# Substitutions in a minibinder modelled against a HIT family hydrolase

The target is a HIT family hydrolase from the Parcubacteria group.

Target sequence: MSNGDCLFCQIINGQAPANKVYEDENVIAILDIHPVSLGHTLIVPKKHSMNMLDADDVVLQSMILATKKIAQAILEGLGYDAFNLELNNGRIAGQIIPHLHWHIVPRTAEDGLQHWPGKSYKAGEAEEIINKIKAKLS

Starting binder sequence: DPLDRYRGLSLDEYRDVVEQAKAQARRELDPDDPAERRAYENTVDDLDVLMENVERHPKDRRSRPARAVQRLALAIDEGTLTLRKIQDALISA

Computed backbone of the complex, before any changes:
């Protein structure tokens, strides 16, 4: 997959149409064309990175700061009180196009969207998981 | 909801929908034209990843990947499938 030819790069370069709601030096935001809810917005960095782990820290900082501004505008302009910020990082998590992006999904009490079910740890399992994670954080 | 009638399709039928979308992409993007080859290859790859996501959660017919395939199925049935609709489905998946 090339950096210059993915669908998001085509939109960024003006080679494909999109419903743009925001643009700055580092970030473009476009409406999802098949929204989960009205105002569902994609936050896309202009620099092609495959996912969050590939992206430069500066790009991630630009994305999260733009997300705050855009989310506030969505809530105030469309009359929502809540949103989810969602990232599918990797193919298995549901990332289809290999260009980093995340979603602002406005929410209402009546929208019927369900959370993923949770699990419980077995005895001792949480401690084992903590130790494995901490071993990689240094 | 016009996509509901496609929830009951088998995985093989979902794969067939994706293959028909690839065929449509082939009709609108020429892989022998250097200007279009990469766009064609990316579209085919993205459609394969879409189907992989559907196969990973085969009972979840309300997921964004599953609904993306259902949108393609509807467009095929209506005779309105285009490259633009394929690209829109991939972006929204």

Every structure and outcome here was computed rather than measured, so each statement about binding is a prediction.

1. The first trial put glutamine in place of the binder's Arg56 and glutamate in place of Gln87. The variant ranked worse than the starting design, which remained the running best. Residue 56, on helix 2, still lay against the target's Ile92, and residue 87, on helix 4, against its Leu7, so the contacts did not explain the decline. Setting a carboxylate beside a leucine may have carried a desolvation cost, but removing the arginine's charge could also have mattered.

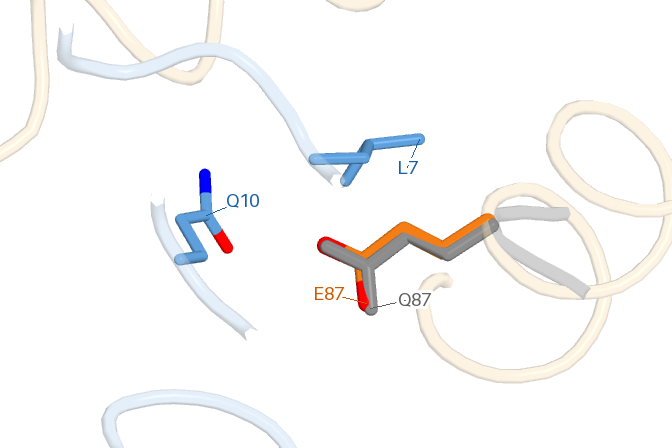
Glutamate in place of Gln87 near the target's Leu7 and Gln10, with the old side chain gray, the new one orange and target residues blue. Dashes in these pictures mark polar contacts in a single prediction; the text counts only contacts that most of the models share.

2. Phenylalanine went in place of both Asp46 on helix 2 and Arg84 on helix 4. This was predicted to impair binding severely, and the pair was dropped. Asp46 had only grazed the target's Leu7, Ile96, Ile97 and Pro98, while Arg84 had rested on its Pro17. The variant could not be placed confidently on the target, leaving no new contacts to read. An aromatic ring might seem suited to the nonpolar surroundings of position 46, but there may have been too little room for one.

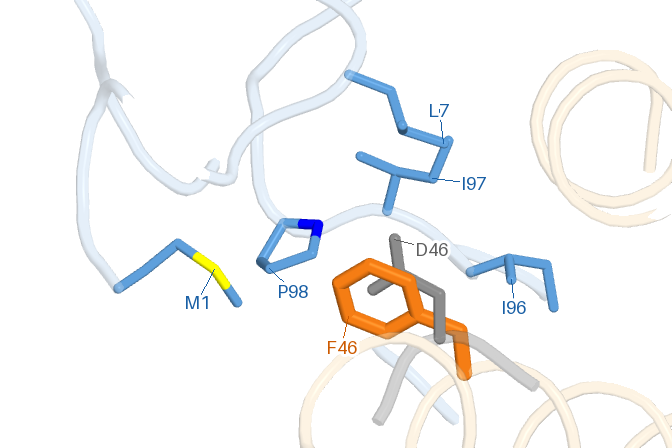
Phenylalanine in place of Asp46, with the target's Met1, Leu7, Ile96, Ile97 and Pro98.

3. Asparagine was tried in place of Arg38, with leucine in place of Ala89. The pair was predicted to be tolerated but brought no real gain, so the running best stood. On helix 2, Arg38 had lain along the target's Ser2 and Asp5; the shorter asparagine gave up Ser2 but hydrogen-bonded to Asp5. On helix 4, leucine settled against the target's His34, which alanine had hardly reached. Either both changes mattered little or their effects cancelled.

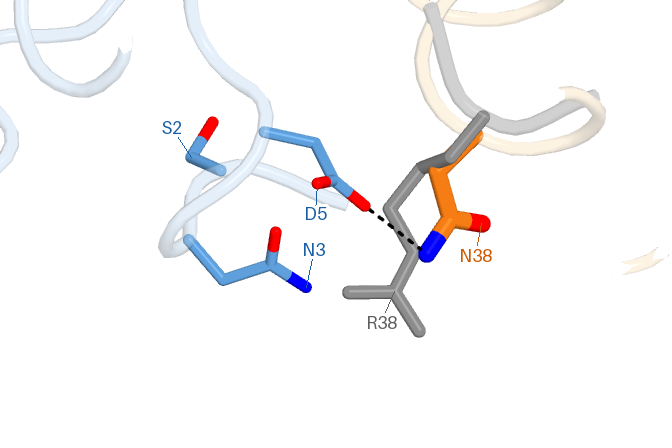
Asparagine in place of Arg38, with the target's Ser2, Asn3 and Asp5.

4. This trial combined leucine in place of Arg38, serine in place of Asp46 and glutamine in place of Glu52, all on helix 2. The result was computed to be unfavorable and was not kept. Ser46 gained a hydrogen bond to the backbone of the target's Ile96, but Gln52 lost the salt bridge that glutamate had made with the target's Arg91. Leu38 touched the target's Asp5 with no polar group to offer it, and no longer reached Ser2. The lost charge pairing was a plausible cause, though it was not tested alone.

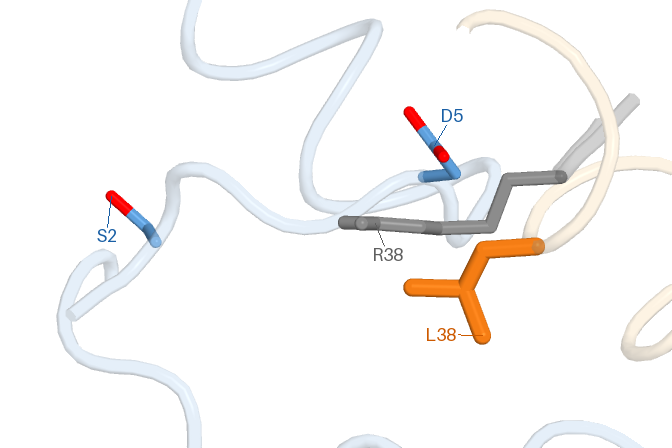
Leucine in place of Arg38, with the target's Ser2 and Asp5.

5. Next came glutamate in place of Arg71 on helix 3 and isoleucine in place of Asp88 on helix 4. The design ranked worse, and neither substitution was carried forward. Glu71 kept arginine's contact with the target's His34 and added a hydrogen bond to it. Ile88 stayed against the target's Ile33, apparently a better chemical match than aspartate, and reached His34 as well. The interface looked richer, so the contacts offered no explanation for the ranking.

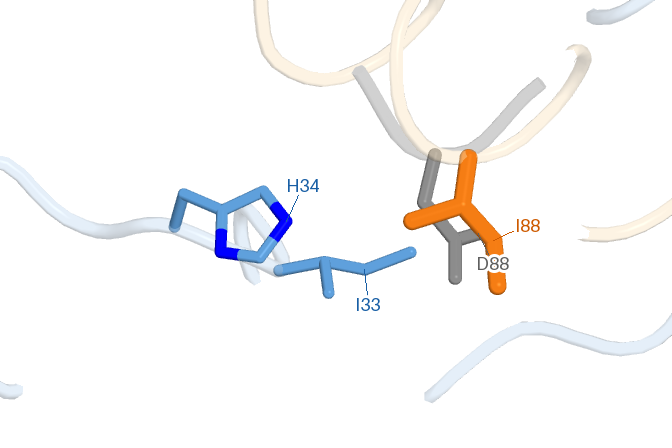
Isoleucine in place of Asp88, with the target's Ile33 and His34.

6. The binder received glutamine in place of Asn42, glutamine in place of Arg71 and valine in place of Ser92. Together they were predicted to be highly damaging and were discarded. No reliable binding arrangement emerged. Asn42, on helix 2, had hydrogen-bonded to the backbone of the target's Asp5, and Arg71 had leaned on its His34. Ser92, at the end of helix 4, had hydrogen-bonded to the target's Asp32 and to both the side chain and backbone of His34. Valine has no hydroxyl for such bonds, and its branching close to the backbone may have fitted poorly.

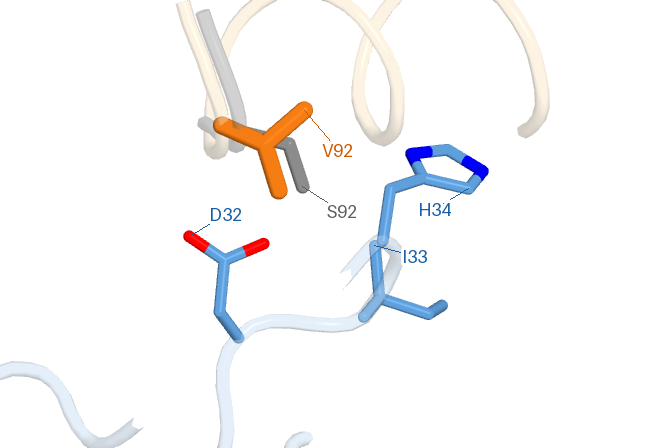
Valine in place of Ser92, overlaid on the earlier design's pose, with the target's Asp32, Ile33 and His34.

7. Leucine was put in place of Arg71, aspartate in place of Ile91 and histidine in place of Ser92. This variant ranked far worse, and the running best was unchanged. Its position on the target was uncertain. Ile91, on helix 4, had nestled among the target's Leu7, Phe8 and Ile97, and a charge driven into so hydrophobic a patch would be expected to cost a great deal. That made Asp91 the natural suspect, although the other substitutions altered two of the binder's partners for the target's His34.

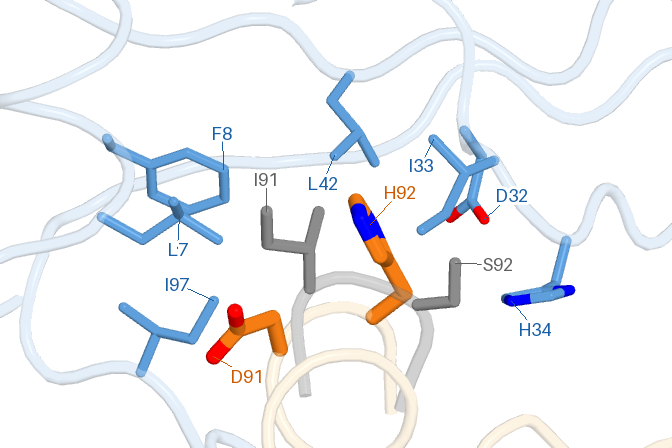
Aspartate in place of Ile91 and histidine in place of Ser92, with the target's Leu7, Phe8, Asp32, Ile33, His34, Leu42 and Ile97.

8. On helix 2, tyrosine went in place of Asp46, glutamate in place of Val49 and tyrosine in place of Leu50. The computed effect was strongly unfavorable, so the set was left behind. Val49 and Leu50 had both pressed against the target's Ile96, with Val49 also touching its Arg91, and Asp46 had sat at the edge of the same loop. The variant gave no trustworthy complex. Two large rings and a carboxylate probably crowded a surface that had been served by aliphatic side chains.

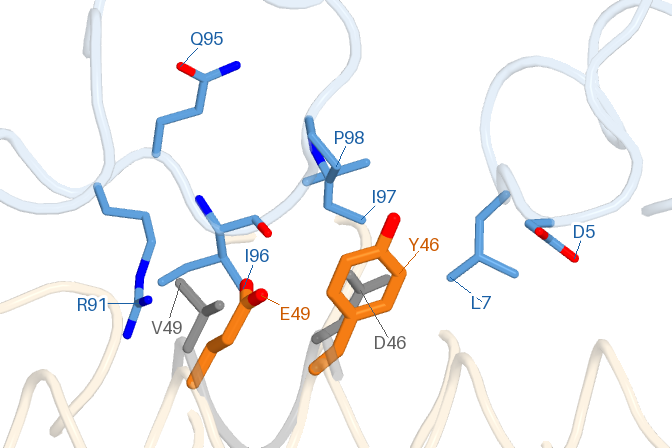
Tyrosine in place of Asp46 and glutamate in place of Val49, with the target's Asp5, Leu7, Arg91, Gln95, Ile96, Ile97 and Pro98.

9. The substitutions here were glutamate in place of Asn42, lysine in place of Glu52 and leucine in place of Ala89. They were predicted to impair binding greatly and were not adopted. The new contacts could not be determined with confidence, but the old ones suggested repulsion. Glu42 would bring a negative charge toward the target's Asp5, and Lys52 would face its Arg91 with a like charge where there had been a salt bridge. Leu89, beside the target's His34, had been part of the tolerated pair in trial 3 and seemed the least likely cause.

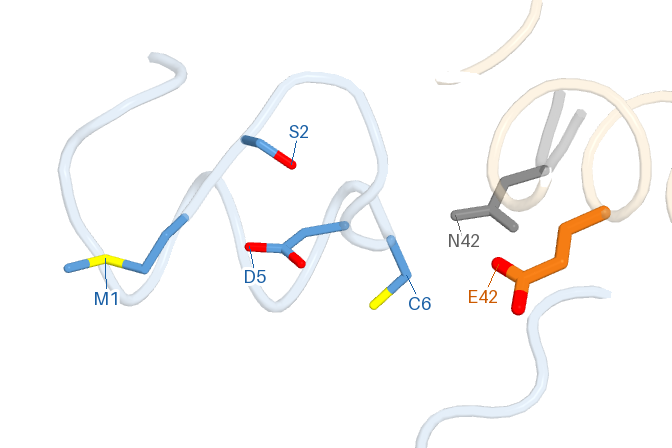
Glutamate in place of Asn42, with the target's Met1, Ser2, Asp5 and Cys6.

10. Arginine was introduced in place of Ala39 and tyrosine in place of Asn53, both on helix 2. The pair was predicted to improve binding, and this design became the running best. Alanine had scarcely reached the target's Gln10, whereas the long arginine lay against it and formed a hydrogen bond. Tyr53 gave up asparagine's hydrogen bond to the backbone of the target's Arg91 and its contact with Ile96, resting instead on Gly94. Glycine leaves the backbone exposed, which may suit a flat ring. The binder's Arg56 also lost touch with the target's Ile92. The new contacts presumably outweighed these losses, but the credit could not be divided between the substitutions.

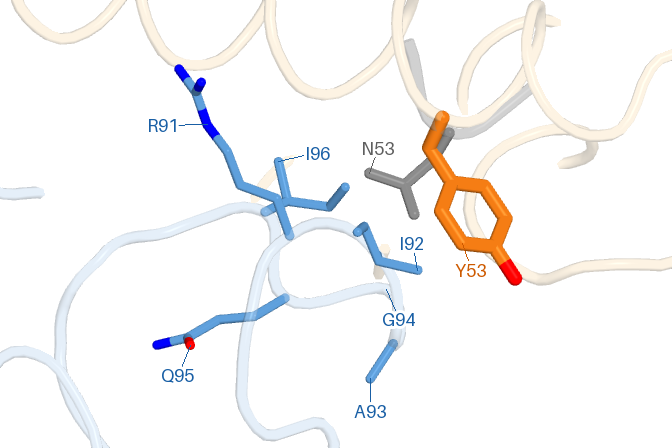
Tyrosine in place of Asn53, with the target's Arg91, Ile92, Ala93, Gly94, Gln95 and Ile96.

11. Onto that design went asparagine in place of Asp46, alanine in place of Gln87 and phenylalanine in place of Ser92. The variant ranked better and took over as the running best. Phe92 traded serine's hydrogen bonds for packing against the target's Ile30, Asp32, Ile33 and Leu42. Asn46 brushed the same residues as aspartate had, now without a charge, and Ala87 kept the contact with the target's Leu7. Elsewhere, the binder's Arg64 gained a hydrogen bond to the backbone of the target's His34. Its Arg39 no longer lay against Gln10, and its Asn42 lost hydrogen bonds to Asn3 and the Asp5 backbone.

Burial of the ring on a largely hydrophobic surface was the most attractive explanation, though three residues changed at once. Serine's hydrogen bonds were evidently dispensable in this setting, so their loss alone may not have accounted for trials 6 and 7.

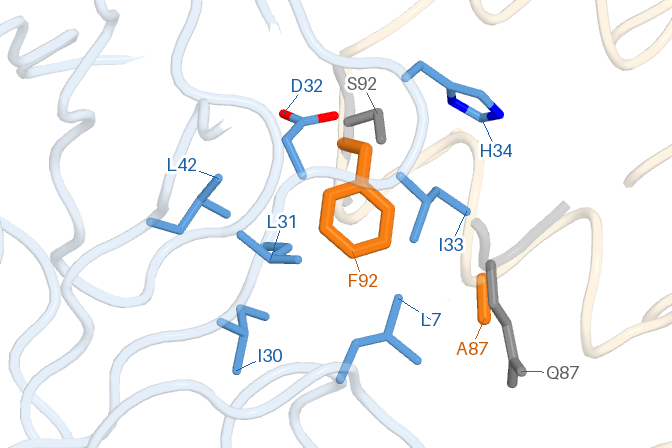
Phenylalanine in place of Ser92 and alanine in place of Gln87, with the target's Leu7, Ile30, Leu31, Asp32, Ile33, His34 and Leu42.

12. Glutamate was tried in place of Pro34 and glutamine in place of Glu36, near the start of helix 2. Predicted binding was essentially unchanged, and the running best was retained. Neither position made a consistent contact with the target before or after, which fitted the neutral result.

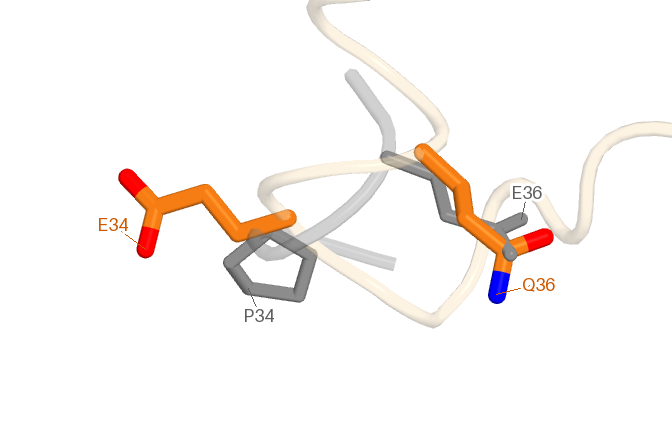
Glutamate in place of Pro34 and glutamine in place of Glu36, with no target residue close enough to be drawn.

13. Glutamate in place of Pro34 returned, this time with isoleucine in place of Thr43 and asparagine in place of His57. The combination was predicted to be advantageous and became the running best. Glu34, and Asn57 in the loop after helix 2, had no steady contact with the target. Ile43, on helix 2, just reached the target's Leu7, with which threonine had made no lasting contact. The binder's Asn42 recovered its hydrogen bond to the backbone of the target's Asp5 and lay against that residue, while its Ala93 regained contact with the target's Ile96. The benefit may therefore have been indirect, through a better seating of the binder. Since Glu34 had brought no gain in trial 12, the other two substitutions were likelier contributors.

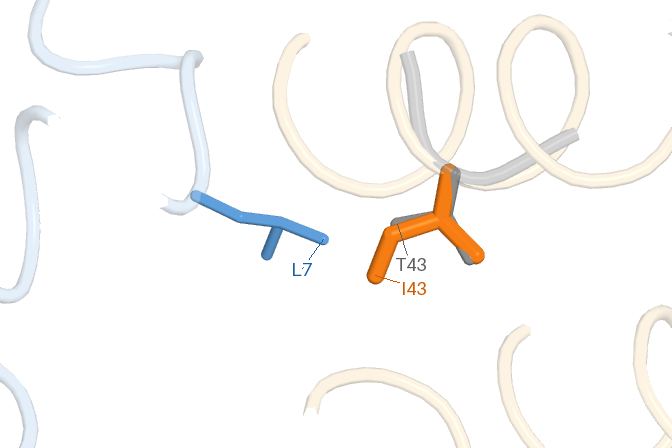
Isoleucine in place of Thr43, with the target's Leu7.

14. Phenylalanine went in place of both Arg38 and Asn46, and valine in place of Ile91. The design ranked far worse than the running best and was set aside, with no dependable model of the complex. By now Arg38 had been making a salt bridge with the target's Asp5, which phenylalanine could not keep. Ile91 had been touching the target's Leu7, Phe8, Ile11 and Ile97, a space the smaller valine might underfill. A ring at position 46 had again accompanied a large decline, as in trials 2 and 8, which supported the idea of crowding without isolating it.

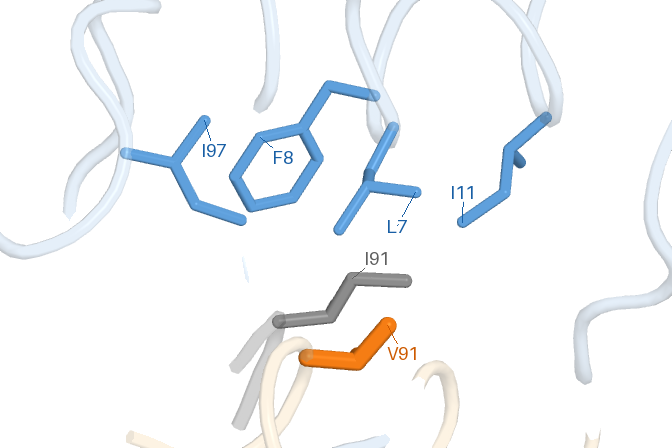
Valine in place of Ile91, overlaid on the earlier design's pose, with the target's Leu7, Phe8, Ile11 and Ile97.

15. This trial placed alanine at Leu50, proline at Glu52 and phenylalanine at Leu90. It was predicted to be very damaging, and the running best stayed. The binder found no well-defined seat on the target. Alanine would remove most of the side chain that had met the target's Ile96. Proline would abolish the salt bridge with the target's Arg91 and, lacking a backbone NH, could distort helix 2. On helix 4, phenylalanine would have to fit where leucine had lain against the target's Leu7 and Ile97. Any of these could have contributed.

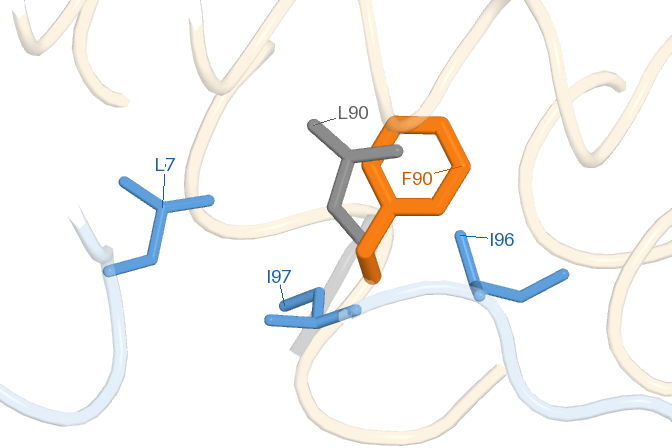
Phenylalanine in place of Leu90, overlaid on the earlier design's pose, with the target's Leu7, Ile96 and Ile97.

16. Glutamine was put in place of both Asn42 and Arg71, with methionine in place of Ala87. The outcome was computed to be unfavorable, and the substitutions were not kept. Gln42 still touched the target's Asp5 but lost the backbone hydrogen bond, perhaps because it was one methylene too long. Gln71 preserved the packing and hydrogen bond that arginine now made with the target's His34. Met87 stayed on the target's Leu7, while the binder's Leu90 lost contact with Ile97 and its Pro65 came against Ile96. The same two glutamines had accompanied a much larger decline in trial 6, hinting that Val92 had contributed there, although the surrounding sequence differed.

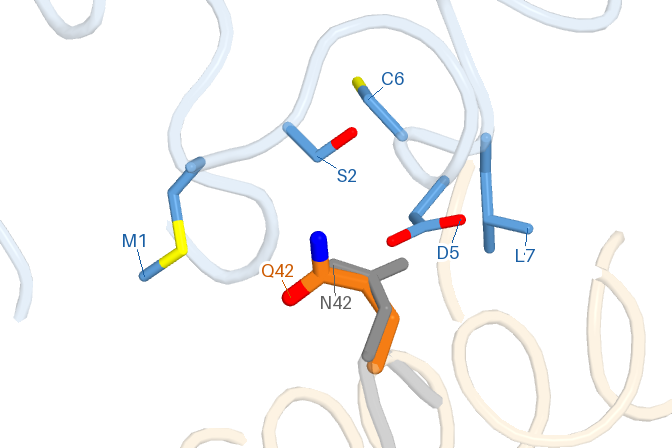
Glutamine in place of Asn42, with the target's Met1, Ser2, Asp5, Cys6 and Leu7.

The best design overall came from trial 13 and carried Glu34, Arg39, Ile43, Asn46, Tyr53, Asn57, Ala87 and Phe92. It ranked far better than the starting design, and its interface was predicted with confidence.

Final binder sequence: DPLDRYRGLSLDEYRDVVEQAKAQARRELDPDDEAERRRYENIVDNLDVLMEYVERNPKDRRSRPARAVQRLALAIDEGTLTLRKIADALIFA

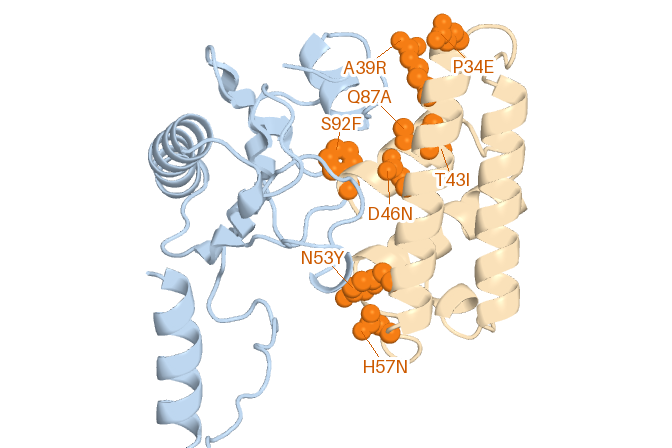
The whole final complex, with the target pale blue, the binder pale orange and the side chains that differ from the start as orange spheres.

For this target, the predictions favor a hydrophobic center built from helices 2 and 4. The binder's Ile91, Leu90 and small Ala87 covered the patch formed by the target's Leu7, Phe8, Ile11 and Ile97, while Val49, Leu50 and Ala93 met its Ile96. Aromatic rings appeared to suit position 92, against the target's Ile30, Ile33 and Leu42, and position 53, over its Gly94. Around this center, the predictions favor matched polar partners: the binder's Arg38 and Asn42 for the target's Asp5, Glu52 for its Arg91, and Arg64 and Arg71 for its Asp32 and His34 region.

They argue against rings at binder position 46, carboxylates at 49, 87 or 91, smaller side chains at 50 or 91, proline in the middle of helix 2, and like charges facing the target's Asp5 or Arg91. Every substitution was tested in company, so these preferences remain inferences from the predicted behavior of whole variants.